The target is sporulation protein YqfC from Eubacteriales.

Target sequence: MKKNKTKNILIKSIKKGLTEGIELPNEIVLNIPLITIIGKNKIVIENFKNIVQYSNENIKVNTSCGIFEIVGKSLFLKELNKNKILIKGILKQFEFM

Starting antibody Fv, with the heavy (HC) and light (LC) chains each numbered sequentially: VH: EVQLQQSGPELVKPGASVKVSCKASGYTFTSFHIYWVKQNHGESLEWIAYINPGRGHTFYNQKFQGKATVTLDKSSSTAFMHLNSLTSEDSAVYYCARLNGGAYFWGQGTLVTVSA VL: QAVVTQESALTTSPGETVTLTCRSSTGAITAANGVNWVQEKPDHLFSGLIGVMNNRAPGVPARFSGSLTGDKAVLTITGAQTEDEAIYFCALRYGDDIVFGGGTKLTVL

Predicted complex (target, then binder):
């Protein structure tokens, strides 16, 4: 996508979001990690860079805001693609390092 | 520059013990797991154990339970693997490594030769 | 115990795209297996190549990519170069256990 076209799309999306009370456009959200914790057994991470450590008790994900650490038991990657990580297991502790 | 520097080769007799060291530099030692891997004569690789230096937790391949013990010294940023009751089947090259992640590195290997 | 299977040897030519495969005896390889690819060059020189989620280690060229296709994990070298001649291992996680494949010797002629 050409740079000028991408910038125009972003401006239009921001204006729509502010006018309609909707969340900011995907281009802005894609620069910030979105981390959703569901109960004690699911975490969804969007807008991450890469996974830097993976084990049953410890998962670390590199993001624009630093490394996000998950501590738990029986942790595993249920789903993994370019934009989304779905982690399941017994979640005990979370922090940015 | 991240480096994992291992101790030199060991020539030992059956029944003896050996301790292999792995000194880490160029990164925060407590932030990443250290893995130990055995390379057999047929070039096959076997995972032995890993240690979480930040939390002190260790995890072993069941095959190496009782054979290998992994420890660390945070002050020197060094991980250790102790192999006991050595037999000729333990003769191999042993590596420490950082696996699974955005940046991982291998030590140069430590040759252990068990000979009567 | 799980067995991880790779082609024993493959031959390619400079500039060609080559695909190395990695299979699990327990079924389809998924994200849970946290696939890793490791390169061994002559004189037992090991280095990490591709981590989980096609994450290239520092200094690894963009011609290397990892993916899951069908039941298997795949390492693709797009536009192979003579320096890519090496042995390539995949490693799969099963819980806390890690199992390596037997390695693929890639020859670039």
């Amino acid at each position: 996508m050409k740079k000028n076209k991408t910038k125009n799309i972003l401006i239009k999306s921001i204006k729509k979001g502010l006018t309609e009370g909707i969340e900011l456009p995907n281009e802005i959200v894609l620069n910030i990690p979105l981390i959703t914790i569901i109960g004690k057994n699911k975490i969804v991470i969007e807008n991450f860079k890469n996974i830097v450590q993976y084990s049953n008790e410890n998962i670390k994900v590199n993001t624009s805001c630093g490394i996000f650490e998950i501590v738990g038991k029986s942790l595993f990657l249920k789903e993994l693609n370019k934009n989304k990580i779905l982690i399941k297991g017994i979640l005990k502790q979370f922090e940015f390092m | 520059e991240v480096q994992l520097q291992q101790s030199g080769p060991e020539l030992v007799k059956p029944g003896a013990s050996v301790k292999v060291s792995c000194k880490a530099s160029g990164y925060t030692f407590t932030s990443f797991h250290i893995y130990w891997v055995k390379q057999n004569h047929g070039e096959s690789l076997e995972w032995i154990a890993y240690i979480n230096p930040g939390r002190g937790h260790t995890f072993y391949n069941q095959k190496f339970q009782g054979k290998a013990t992994v420890t660390l010294d945070k002050s020197s940023s060094t991980a250790f693997m102790h192999l006991n009751s050595l037999t000729s089947e333990d003769s191999a090259v042993y590596y420490c490594a950082r696996l699974n992640g955005g940046a991982y590195f291998w030590g140069q290997g430590t040759l252990v030769t068990v000979s009567a | 115990q799980a067995v991880v299977t790779q082609e024993s040897a493959l031959t390619t030519s400079p500039g060609e795209t080559v695909t190395l495969t990695c299979r699990s005896s327990t079924g389809a390889i998924t994200a849970a297996n946290g696939v890793n690819w490791v390169q061994e060059k002559p004189d037992h020189l090991f280095s990490g190549l591709i981590g989980v989620m096609n994450n290239r280690a520092p200094g690894v060229p963009a011609r290397f990519s990892g993916s899951l296709t069908g039941d298997k994990a795949v390492l693709t070298i797009t536009g192979a170069q003579t320096e890519d001649e090496a042995i390539y291992f995949c490693a799969l996680r099963y819980g806390d256990d890690i199992v390596f494949g037997g390695g693929t010797k890639l020859t670039v002629l």

All complexes here are models, and the binding outcomes drawn from them are predictions rather than measurements.

The first mutant is HC G56D + HC H57R + LC A31V. In CDR-H2, G56 has no steady contact and H57 hydrogen-bonds to target E57, while A31 in CDR-L1 rests against target L77 and L80. The mutant behaves as an improved binder in the model and becomes the running best. HC D56 stays free, HC R57 forms a salt bridge with target E57, LC V31 adds target E79 to its packing, and the unedited HC R55 gains a bridge to target E95. Charge pairing and fuller packing probably both help.

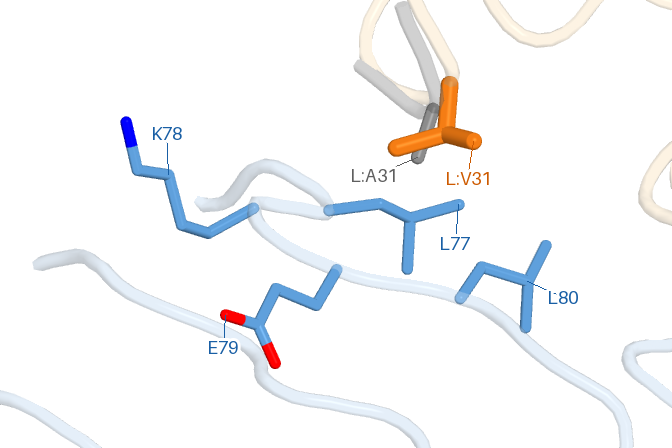
LC A31V beside target L77, K78, E79 and L80, with the old side chain gray, the new one orange and target residues blue. Dashes in these pictures mark polar contacts in a single prediction; the text goes by what most predictions agree on, which may be fewer bonds.

In HC S31D + HC N100D + HC G102P + LC N55S, the CDR-H1 serine has a backbone hydrogen bond to target K60, and the other original residues, in CDR-H3 and CDR-L2, only graze the target's N50–Y54 strand. The predicted effect on binding is unfavorable. HC D31 keeps the bond, and HC D100 and P102 pack against target Q53 and V52. However, HC F32 leaves target V52 and HC Y50 leaves target S55, so the new packing may simply displace the old.

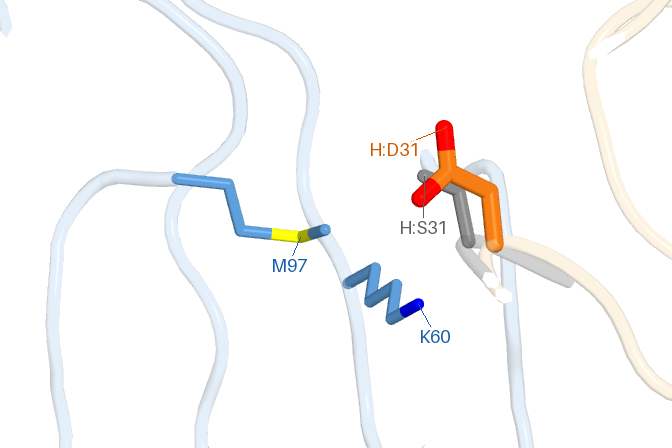
HC S31D with target K60 and M97.

HC R55K + HC F59M + LC V31L + LC R93S alters the arginine bridging target E69 and E95, the CDR-H2 phenylalanine against target E57, the valine at target L77–L80, and a CDR-L3 arginine that bonds to the backbone of target Y54. Checked in silico, it looks like a large downgrade. No reliable complex emerges, so the cause is unclear, although lysine keeps the charge without arginine's forked hydrogen-bonding tip.

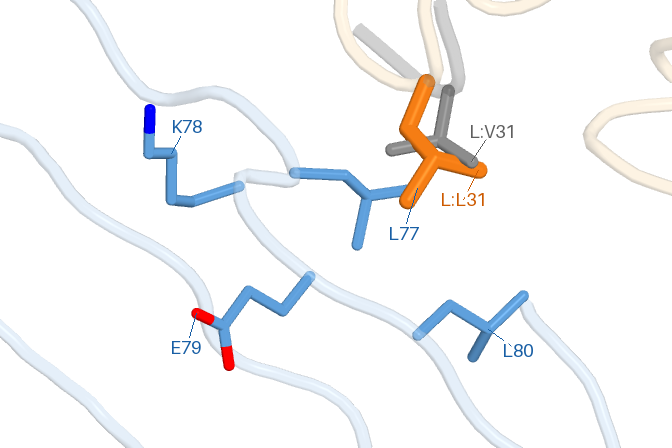
LC V31L with target L77, K78, E79 and L80.

HC H33Q + LC V31H + LC R93V revisits both light-chain sites and replaces the CDR-H1 histidine that bonds to target Q53 through backbone and side chain. The resulting binder is predicted to grip less firmly than the running best. HC Q33 moves its side-chain bond to target S55, LC H31 bonds to target E79 but leaves both leucines, and LC V93 loses contact. The new polar bonds apparently cannot repay the lost packing.

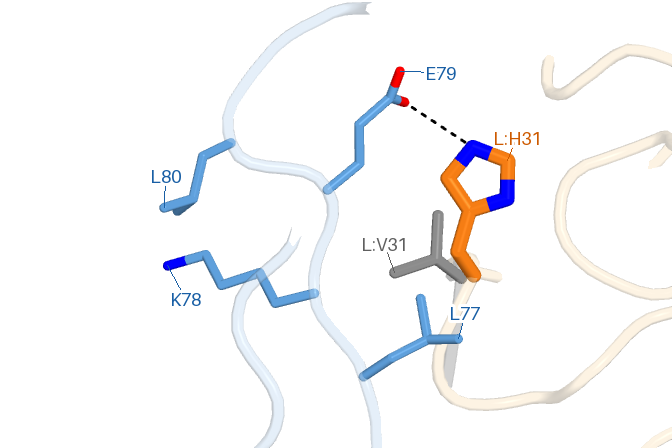
LC V31H with target L77, K78, E79 and L80.

HC F32Y + HC R55M + LC G95H + LC D96L changes the CDR-H1 ring against target V52, the bridging arginine, and two CDR-L3 residues beside target N56. The binder likely ranks far below the running best. It has no dependable modelled pose to interpret, but methionine cannot pair with the target's glutamates.

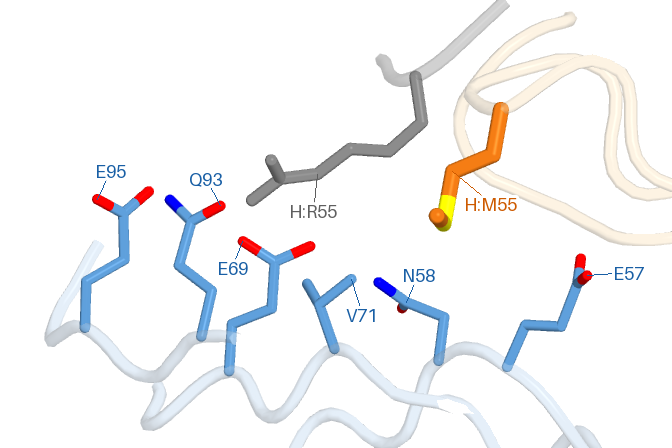
HC R55M with target E57, N58, E69, V71, Q93 and E95.

HC F32V + HC R57S + LC V31G shrinks the residues that meet target V52, E57 and L77–L80, respectively. The mutant behaves as a severely compromised binder in the model. HC V32 and LC G31 merely skim the surface, HC S57 makes no steady contact, and HC R55 loses target E95. The shorter residues seem unable to reach their partners.

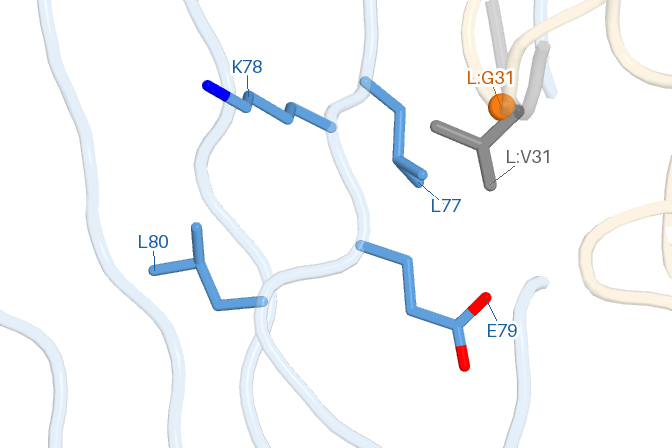
LC V31G with target L77, K78, E79 and L80.

HC R55Q + LC N55S + LC G95H replaces the arginine between target E69 and E95, along with residues that only brush target N50, I51 and N56. The computed effect is strongly unfavorable. HC Q55 just grazes target V71, neither light-chain edit adds a contact, and LC V31 and M53 slip off target L80. Losing both salt bridges is the likeliest cause, though it is not isolated.

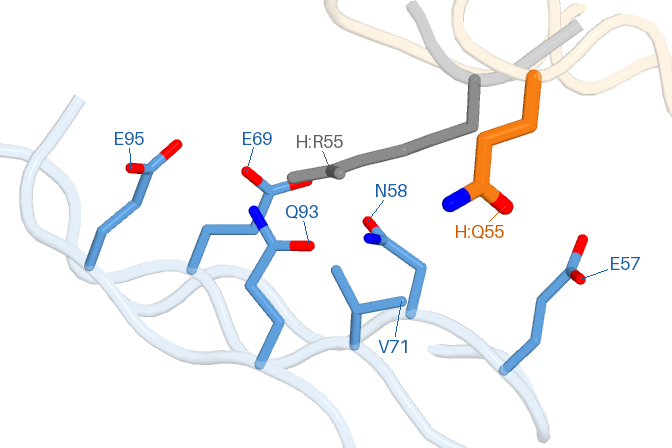
HC R55Q with target E57, N58, E69, V71, Q93 and E95.

In HC F59D + HC G101E + LC M53L + LC R93W, the original residues respectively lie against target E57, skim target I51–Q53, pack from CDR-L2 against target L80–K82, and bond to target Y54. In silico, this looks like a downgrade. HC D59 bonds to target N56, HC E101 pairs backbones with target V52, LC L53 shifts toward target F48 and I51, and LC W93 packs along target Y54–N56. Yet LC A32 and position 93 both lose their bonds to target Y54, which may outweigh these gains.

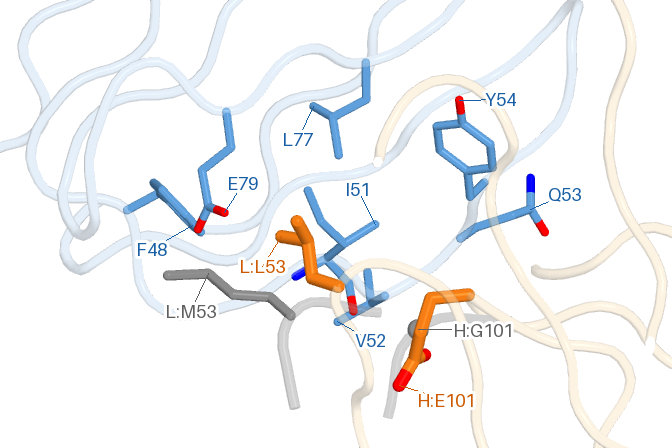
LC M53L and HC G101E with target F48, I51, V52, Q53, Y54, L77 and E79.

HC S31L + HC N100W + LC N55Q + LC G95D edits the serine bonded to target K60 and three residues in only fleeting contact with target N50–Y54 and N56. The binder is predicted to grip more firmly and becomes the running best. HC L31 keeps the backbone bond and reaches target M97, while HC W100 packs against target Y54 and makes backbone bonds to it and to target Q53. LC Q55 bonds to the backbone of target I51, and LC D95 to target N56. Engaging these underused positions, especially along a strand with backbone groups available, plausibly outweighs the loss of the HC R57 salt bridge and the HC H33 side-chain bond.

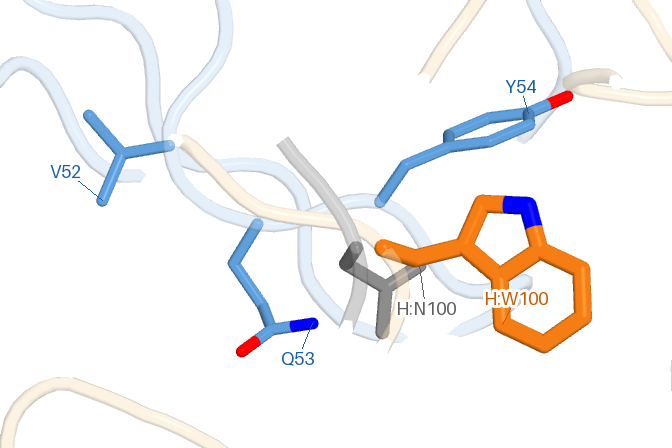
HC N100W with target V52, Q53 and Y54.

HC G102Y + HC Y104D + LC D96N changes a CDR-H3 glycine now paired with the backbone of target V52, a tyrosine without steady contact, and an aspartate that grazes target N56. The binder likely ranks above the running best and replaces it. HC Y102 keeps the pairing and adds packing against target N50, LC N96 and the unedited HC Y50 bond to target N56, and HC D104 remains free. The benefit may come from adding contacts while preserving the backbone bond.

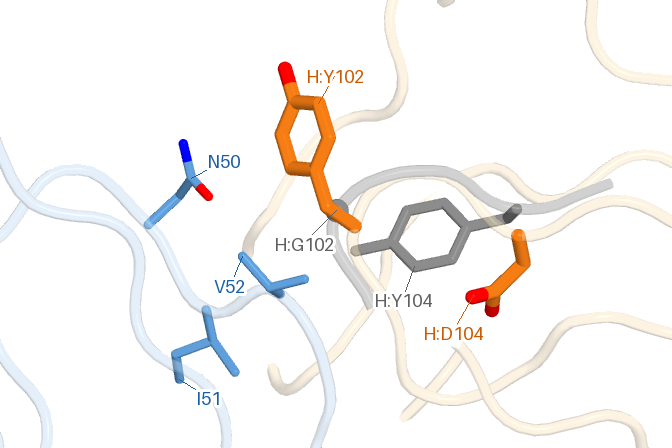
HC G102Y and HC Y104D with target N50, I51 and V52.

HC Y35W + HC R55K + HC Y102Q + LC A32I alters a CDR-H1 tyrosine skimming target Y54, the bridging arginine, the ring against target N50, and a CDR-L1 alanine that touches target F76 and makes backbone bonds to target Y54 and L77. The mutant behaves as a much poorer binder in the model. No trustworthy pose is found, but crowding at the alanine's site and the repeated lysine substitution are both plausible causes.

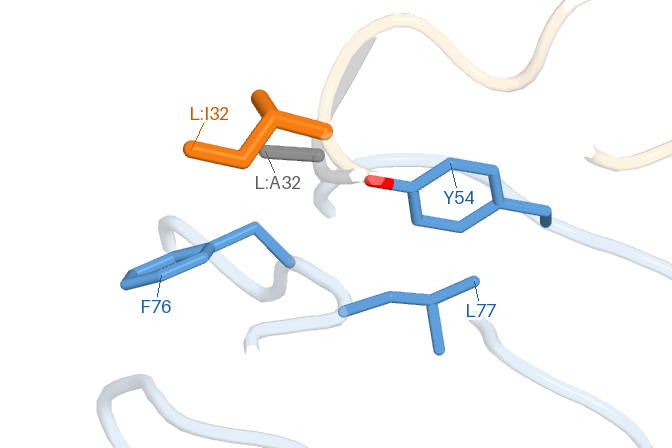
LC A32I with target Y54, F76 and L77.

HC H33Y + HC Y50L + LC D95Q replaces the histidine against target Q53 and two residues, in CDR-H2 and CDR-L3, that hydrogen-bond to target N56. The predicted effect is strongly unfavorable. HC Y33 gains bonds to target S55 and E57, but HC L50 and LC Q95 both lose theirs to target N56. That loop asparagine appears to matter more than the added contacts.

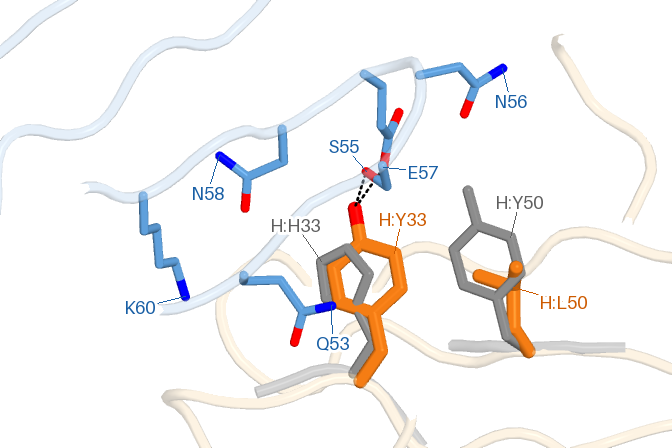
HC H33Y and HC Y50L with target Q53, S55, N56, E57, N58 and K60.

HC L31F + HC F32L + HC Y35F reworks CDR-H1, where the leucine packs against target I67 and M97, the phenylalanine covers target V52, and the tyrosine brushes target Y54. Checked in silico, it looks like a downgrade. HC F31 keeps the leucine's contacts, but HC L32 only skims the target, HC F35 makes no steady contact, and HC W100 loses its hold on target Q53 and Y54. These conservative edits seem to disturb the neighboring CDR-H3.

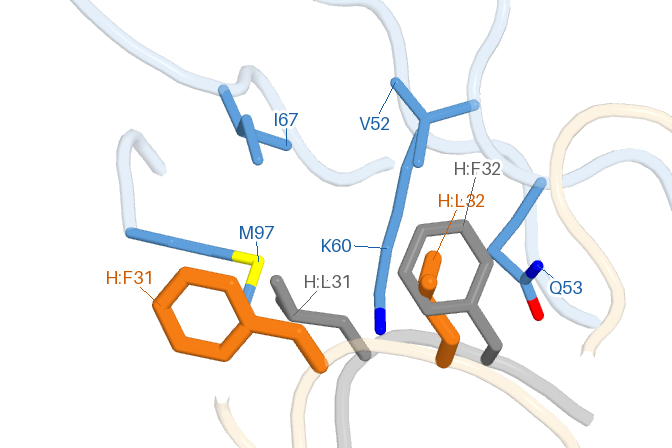
HC L31F and HC F32L with target V52, Q53, K60, I67 and M97.

HC H33Q + HC F59R + HC G101Y + LC V31Y changes residues that respectively hold target Q53, lie against target E57, skim target I51–Q53 and pack along target L77–L80. The binder is expected to grip far less firmly than the running best. Without a credible pose the reason is uncertain, though two tyrosines may overfill sites that held small residues.

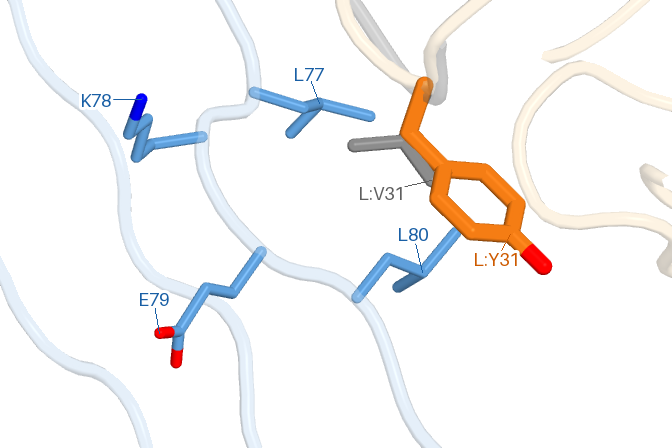
LC V31Y, laid onto the running best's pose, with target L77, K78, E79 and L80.

HC L31G + HC F32S + LC D95R replaces the side chains against target I67, M97 and V52 and the aspartate bonded to target N56. The binder likely ranks far below the running best. HC G31 retains only its backbone bond, HC S32 leaves target V52, and both LC R95 and HC Y50 lack bonds to target N56. Hydrophobic packing and loop recognition are probably weakened together.

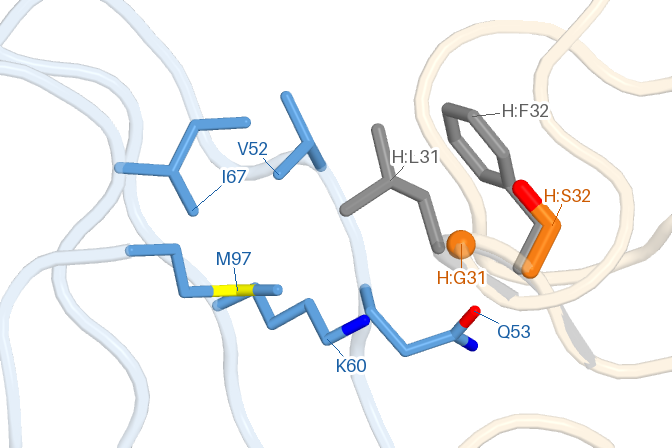
HC L31G and HC F32S with target V52, Q53, K60, I67 and M97.

The best design overall carries HC S31L + G56D + H57R + N100W + G102Y + Y104D and LC A31V + N55Q + G95D + D96N. It is predicted to bind far better than the starting antibody, with a confidently modelled interface.

Final sequence: VH: EVQLQQSGPELVKPGASVKVSCKASGYTFTLFHIYWVKQNHGESLEWIAYINPGRDRTFYNQKFQGKATVTLDKSSSTAFMHLNSLTSEDSAVYYCARLWGYADFWGQGTLVTVSA VL: QAVVTQESALTTSPGETVTLTCRSSTGAITVANGVNWVQEKPDHLFSGLIGVMNQRAPGVPARFSGSLTGDKAVLTITGAQTEDEAIYFCALRYDNDIVFGGGTKLTVL

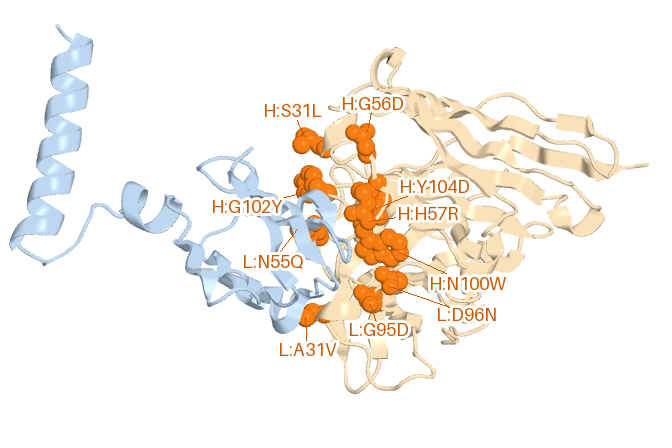
The final complex, with the target pale blue, the binder pale orange and side chains that differ from the start as orange spheres.

Because every mutant combines edits, preferences at single positions remain inferences. The predictions favor a binder that follows the target's N50–Y54 strand with backbone hydrogen bonds, supported by aromatic residues at HC 32, 100 and 102, histidine at HC 33 and glutamine at LC 55. They favor arginine at HC 55 for target E69 and E95, and hydrogen-bonding partners for target N56 from HC Y50, LC D95 and LC N96. Hydrophobic contacts appear to need the appropriate size: leucine at HC 31 for target I67 and M97, valine at LC 31 for target L77–L80, and alanine at LC 32 beside target F76. The models argue against replacing HC R55, even with lysine, changing HC F32 or LC R93, removing or enlarging the LC V31 side chain, and gaining new contacts at the expense of bonds to target Y54 and N56.